Editing a minibinder against acetolactate synthase

The starting design is an 89-residue minibinder that lays its first and fourth helices against the large subunit of acetolactate synthase isozyme 1 from Actinomycetes (possibly a single domain of it).

Target sequence: MLDIRDALGALLERESTALTVTTCGYITRDVYNIRDRANHFYLVGSMGMAAPIGLGIALAHPDRRVLVLDGDGSFAMNPGCLPMIAEHRPDLVHVVLDNGAHESTGGQRTVALGDPAAMALAAGYAAAHTVDDLDQLAALDLTGTPTLVRIRCKPRSHPAGQRVQQTPQQLVERFRAQLADPAAHLEGAV

Starting binder: GIYYSAAAFLLELAIAVAEGDVKKAKKVIKKYLKKNKPKMSKKAVKAFKKLIKLLEKQEKNGGEVDKEKLISEALKIAELLSFDEYNNN

Folding the sequences together gives this model.
Amino acid sequence: MLDIRDALGALLERESTALTVTTCGYITRDVYNIRDRANHFYLVGSMGMAAPIGLGIALAHPDRRVLVLDGDGSFAMNPGCLPMIAEHRPDLVHVVLDNGAHESTGGQRTVALGDPAAMALAAGYAAAHTVDDLDQLAALDLTGTPTLVRIRCKPRSHPAGQRVQQTPQQLVERFRAQLADPAAHLEGAV
Amino acid sequence: GIYYSAAAFLLELAIAVAEGDVKKAKKVIKKYLKKNKPKMSKKAVKAFKKLIKLLEKQEKNGGEVDKEKLISEALKIAELLSFDEYNNN
């Protein structure tokens, strides 16, 4: 099982040019603090929105890859997105960072996430994978899209760091510039 | 719940915009606005109304939908809906 920041760091390095949508909460903050880029579209509230937005972007820009960085809780809130994504066949990599069972430990019953990779295949995704370490993550074949990558993560042991400093308007404006000019600088302001 | 309503709305909008279906996009936006307006920030309501006006203009021109402009306005809406939980307007 991976540390969530190590998994995110590896994904951001591997998929550095992908248009990236991050789900609300700690995943957005982790990505922001690891490496903020102009092609990142951060969500800060409301679960279940990352995959729909990622689909919309991918359909509007079919020549661009979209990376959706989803949490297990956020994924569980909108399972209906899987058949819709599968039907439209976007160039989309759908990552589920799966550590929710550990946050519910201590005698409480967890909400079973199920197997996101099996669910994606059943919904019609071209491929789906479950990975447990960085070597498996690095070895993934991501050419079959849409694809789902379930990353099995350790419980979070570190604070998420600084909140996203940009306003909603600033995030939209820089992301629009990336849509219009893919060659523009990807490294965002600190 | 509210998050399902916003997520379902964004799915329907994304598909309508990608298909260039101005009529469907407008219907989806108006339905969400009517149902959720009392709970929305003033900035979010303004953004919804702006997108409705853009779609009406494109209908009147009879031309193909300007997808870049529509996705841009949809992204503004998505961020405003996402930020509303922590904004006190």

On binder helix 1, Leu10 meets target Met49 and Ile53, while Leu11 meets Pro52, Cys81 and Met84. On helix 4, Leu75 rests against target Phe41, Ile57 and Phe175, and Ser82 and Glu85 hydrogen-bond to the target's Val44–Ser46 loop.

Every structure and every gain, loss or unchanged result here is computed, not measured. Each variant is made from and compared with the template, the best design so far. Edits always refer to the binder.

1. Q: What does L11W/L75W do? A: Predicted affinity falls sharply, and no reliable binding pose emerges. Leu11 on helix 1 and Leu75 on helix 4 both sit against hydrophobic target surfaces. Tryptophan may be too bulky for either site, but the pair cannot show which. The template stays.

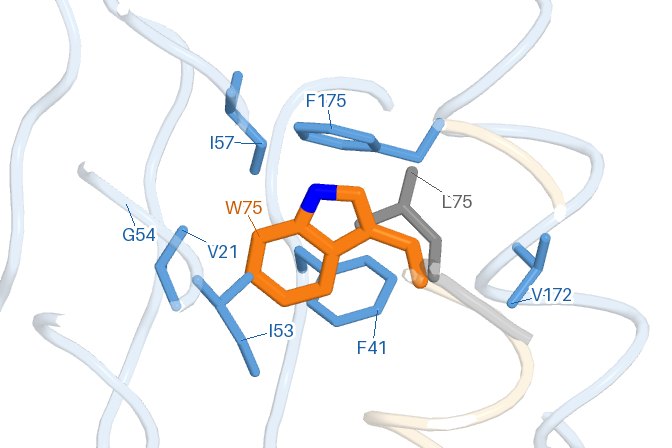
L75W overlaid on the template's pose near target Phe41, Ile57 and Phe175, with the old side chain gray, the new one orange and target residues blue. The close-ups each come from a single predicted structure, whose polar contacts are dashed; the text follows the consensus of the predictions, so the two can differ.

2. Q: How does E19D/A78K fare? A: There is a large decrease in predicted affinity, with no dependable pose. Glu19 only grazes target His88, whereas Ala78 lies against Ile53. A long, charged lysine in that nonpolar spot is the likelier cause, though it is not tested alone. Neither edit is kept.

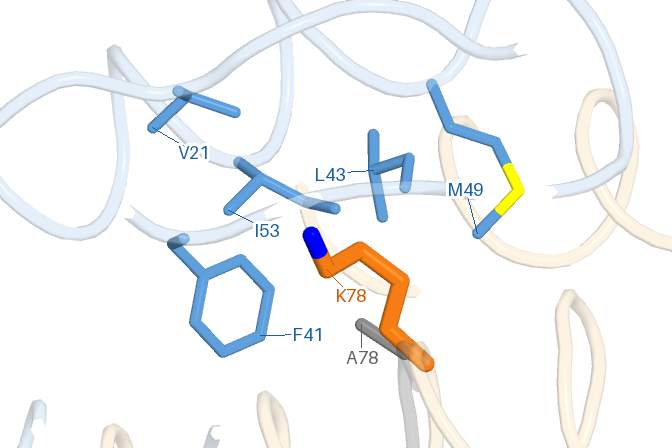
A78K overlaid on the template's pose near target Phe41, Leu43 and Ile53.

3. Q: What follows from S82D, on helix 4? A: Predicted affinity rises greatly. Asp82 keeps serine's hydrogen bonds to the backbone of target Val44 and Gly45 and adds contact with Leu43, Val44 and Met49. A carboxylate is a good acceptor for backbone NH groups, which probably suits this loop. The variant becomes the template.

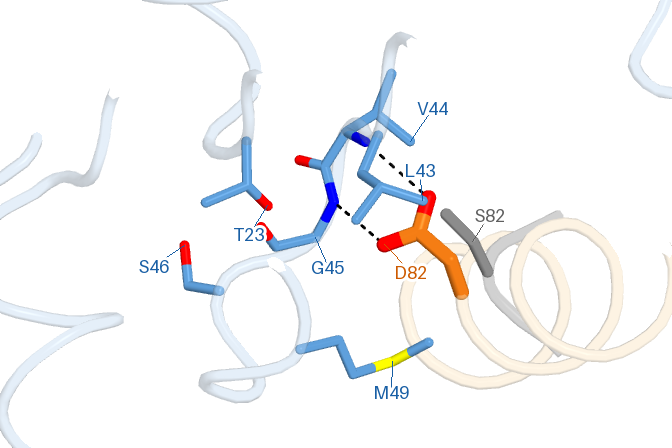
S82D beside target Leu43, Val44, Gly45 and Ser46.

4. Q: What happens with A7H, on helix 1? A: Predicted affinity decreases. Ala7 touches target Gly48 and Asn78, but histidine retains only Asn78. Its polar ring may fit poorly where a small side chain can approach the glycine closely. Ala7 stays for now.

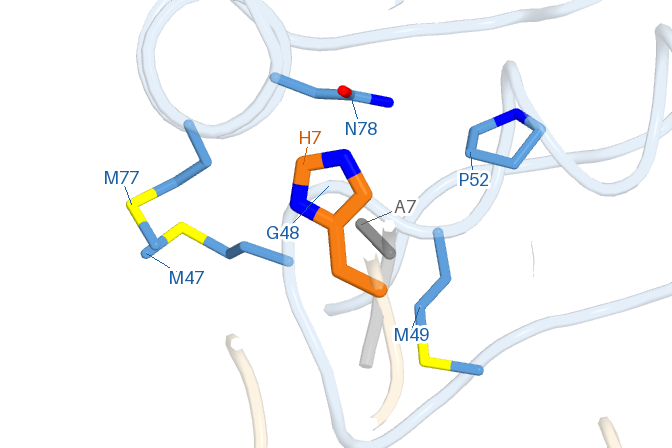
A7H near target Gly48, Met49 and Asn78.

5. Q: Where does I15F/E79L lead? A: Predicted affinity falls. Phe15 keeps target His88 but trades Leu55 for Met84. Leu79 keeps glutamate's contacts with Phe41 and Pro168 and adds Leu171 and Val172. The added hydrophobic contact does not explain the decline, and neither edit can be singled out. Both are dropped.

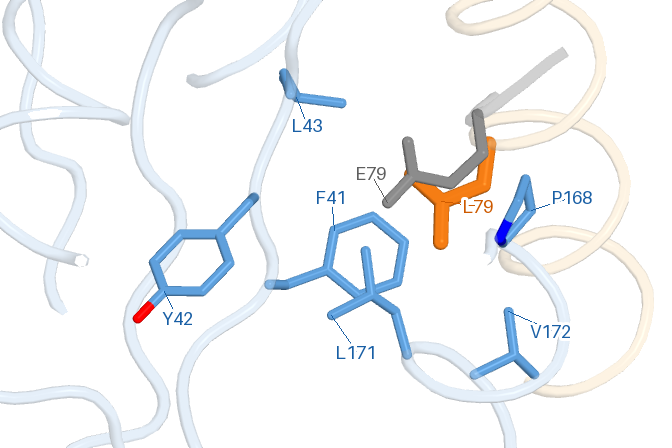
E79L among target Phe41, Pro168, Leu171 and Val172.

6. Q: What is the effect of A14R, on helix 1? A: Predicted affinity decreases steeply, and the binder has no convincing pose. Ala14 only brushes target Pro52 and Gly56, but light contact need not mean spare room. Arginine probably forces bulk and charge into a narrow gap between helices. The template is unchanged.

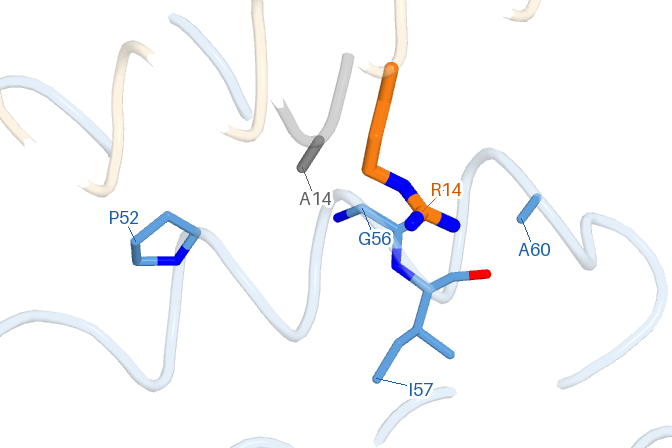
A14R near target Pro52, Gly56 and Ile57.

7. Q: What does A7P bring? A: Predicted affinity increases. Pro7 keeps alanine's contacts with target Gly48 and Asn78 and also reaches Met49. Its compact, nonpolar ring seems to fit this surface, and proline is often tolerated near the start of a helix. A7P joins the template.

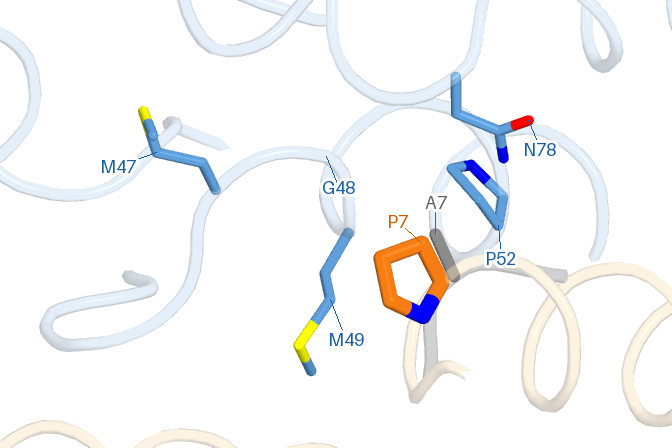
A7P against target Gly48, Met49 and Asn78.

8. Q: How does S72I/F83Q, on helix 4, compare? A: Predicted affinity rises. Ile72, like the serine, lies against target Arg176 and may cover the nonpolar part of its side chain better. Gln83 keeps Pro168 but gives up phenylalanine's contacts with Val44 and Leu171. The contacts do not reveal which edit helps. Both are carried forward.

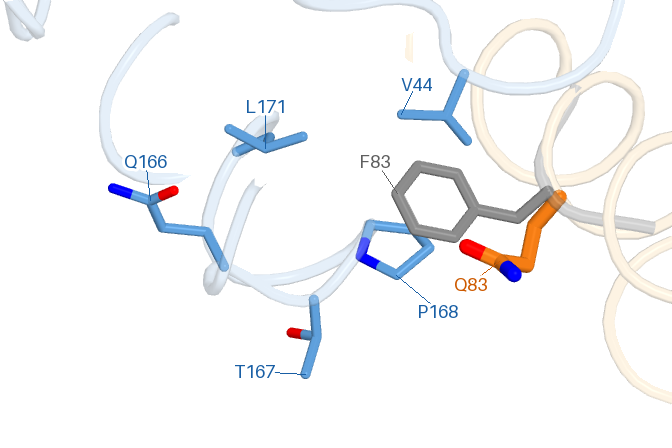
F83Q near target Val44, Pro168 and Leu171.

9. Q: What comes of D82I? A: The fall in predicted affinity is large. In the template, Asp82 hydrogen-bonds to the backbone of target Val44, Gly45 and Ser46. Isoleucine touches Leu43, Val44, Gly45 and Met49, but its side chain cannot form those bonds, so the loop's polar groups probably go unsatisfied. Asp82 is retained.

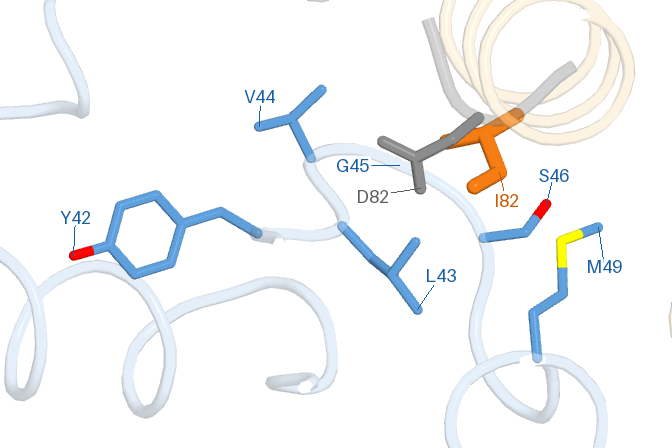
D82I beside target Leu43, Val44, Gly45 and Ser46.

10. Q: What does P7L/L11K change? A: Predicted affinity decreases markedly. Leu7 keeps target Gly48 but loses Met49. Lys11 hydrogen-bonds to Asn78 and still touches Met84, yet leaves Pro52 and Cys81, while binder Leu10 loses Ile53. Extra bulk at 7, charge at 11 or both may unseat helix 1. The template stands.

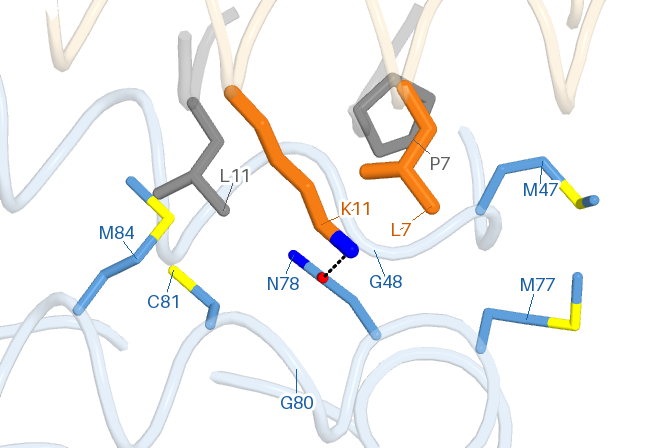
P7L/L11K near target Gly48, Asn78, Cys81 and Met84.

11. Q: How does L75K turn out? A: Predicted affinity falls steeply, with no trustworthy pose. Leu75 nestles among target Phe41, Ile57 and Phe175, where a lysine would probably bury its charge without a partner. This single edit marks position 75 as sensitive, and leucine stays.

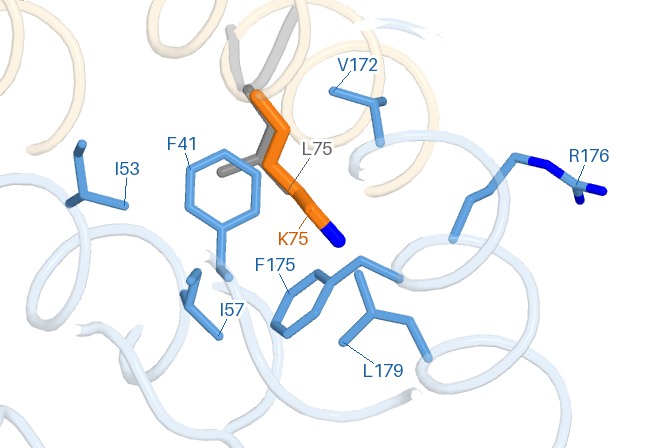
L75K overlaid on the template's pose among target Phe41, Ile57 and Phe175.

12. Q: What results from I71F/E79A, on helix 4? A: Predicted affinity increases. Phe71 keeps isoleucine's contacts with target Gly56 and Ala60 and extends to Ile57 and Leu179. Ala79 retains Pro168 but releases Phe41, Leu171 and Val172. The ring may fill a hydrophobic hollow, and removing glutamate may spare the cost of burying a charge, but their shares are unknown. Both enter the template.

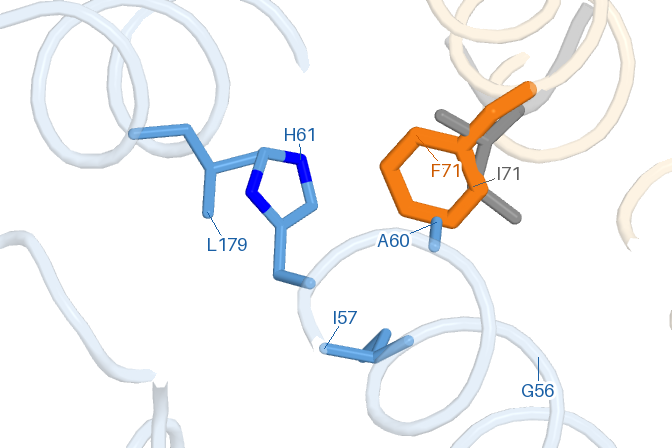
I71F among target Gly56, Ile57, Ala60 and Leu179.

13. Q: What does L11A do? A: Predicted affinity is essentially unchanged. Alanine keeps target Met84 and loses leucine's contacts with Pro52 and Cys81. Those contacts appear dispensable in this template, at least with a small, nonpolar replacement. Leu11 remains.

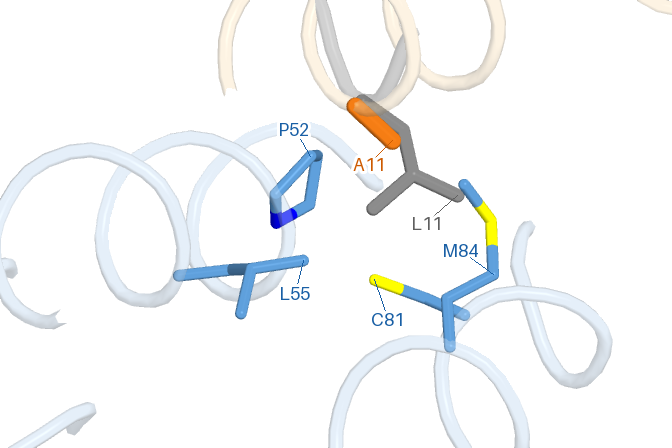
L11A near target Pro52, Cys81 and Met84.

14. Q: How does P7G/L11V fare? A: Predicted affinity holds about level. Gly7 loses proline's contacts with target Gly48 and Met49 and only skims Pro52 and Asn78. Val11 keeps Pro52 and Met84 but not Cys81. This part of helix 1 seems to tolerate smaller side chains, although the edits could offset each other. Neither is adopted.

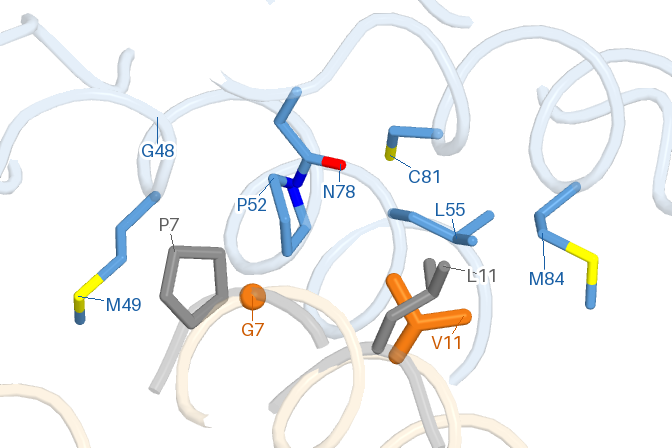
P7G/L11V near target Gly48, Pro52, Asn78 and Met84.

15. Q: What happens with E12H, on helix 1? A: There is little change in predicted affinity. Glu12 has no persistent target contact, while histidine reaches Met84. A touch at the rim of the interface apparently adds little, and the template keeps Glu12.

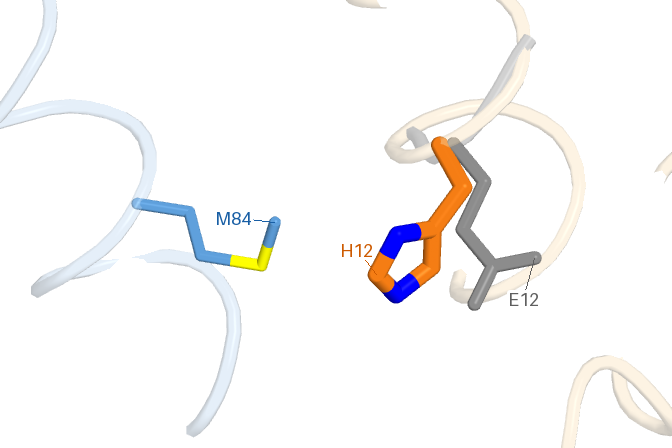
E12H beside target Met84.

16. Q: What is the effect of L70I, on helix 4? A: Predicted affinity stays about the same. Neither leucine nor isoleucine makes lasting contact with the target, so a neutral result fits this conservative swap, even though binder Phe71 loses its contact with target Gly56. The edit is not kept.

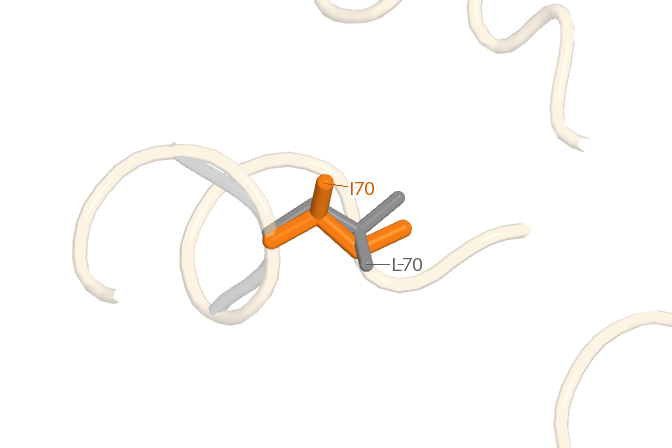
L70I, with no target residue close enough to be drawn.

The best design overall is variant 12, which carries A7P/I71F/S72I/E79A/S82D/F83Q. Its predicted affinity is far above that of the start, and its interface is modelled with confidence.

Final binder: GIYYSAPAFLLELAIAVAEGDVKKAKKVIKKYLKKNKPKMSKKAVKAFKKLIKLLEKQEKNGGEVDKEKLFIEALKIAALLDQDEYNNN

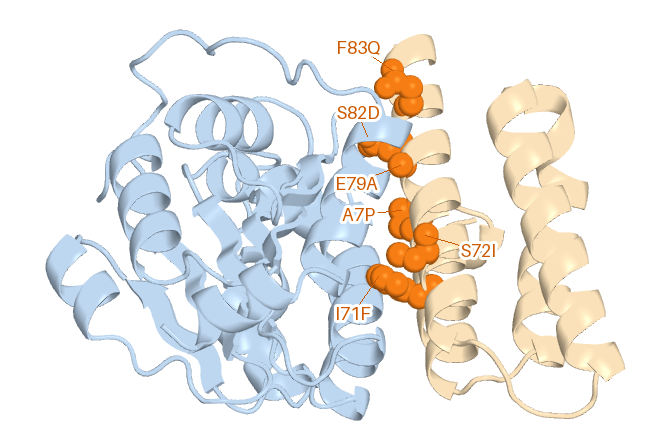
The final complex, with the target pale blue, the binder pale orange and side chains that differ from the start as orange spheres.

The predictions favor a binder that pairs a polar anchor with well-fitted hydrophobic side chains. The anchor is position 82, where aspartate hydrogen-bonds to the target's Val44–Ser46 backbone and does far better than serine or isoleucine. Along the same helix, they favor leucine at 75, against target Phe41, Val172 and Phe175. Phe71 with Ala79, and Ile72 with Gln83, are also favored, though only as pairs.

On helix 1, the predictions favor compact residues: proline at 7, facing target Gly48 and Met49, and alanine at 14. Position 11 accepts leucine or alanine, and valine alongside Gly7. The edits tried at 12 and 70 matter little.

The clearest things to avoid are a hydrophobic replacement for Asp82, arginine at 14, lysine at 75 and histidine at 7. Paired edits also cast suspicion on tryptophan at 11 or 75 and lysine at 11 or 78. Additional contact alone does not ensure higher predicted affinity: size and polarity have to suit the patch of target that each side chain faces.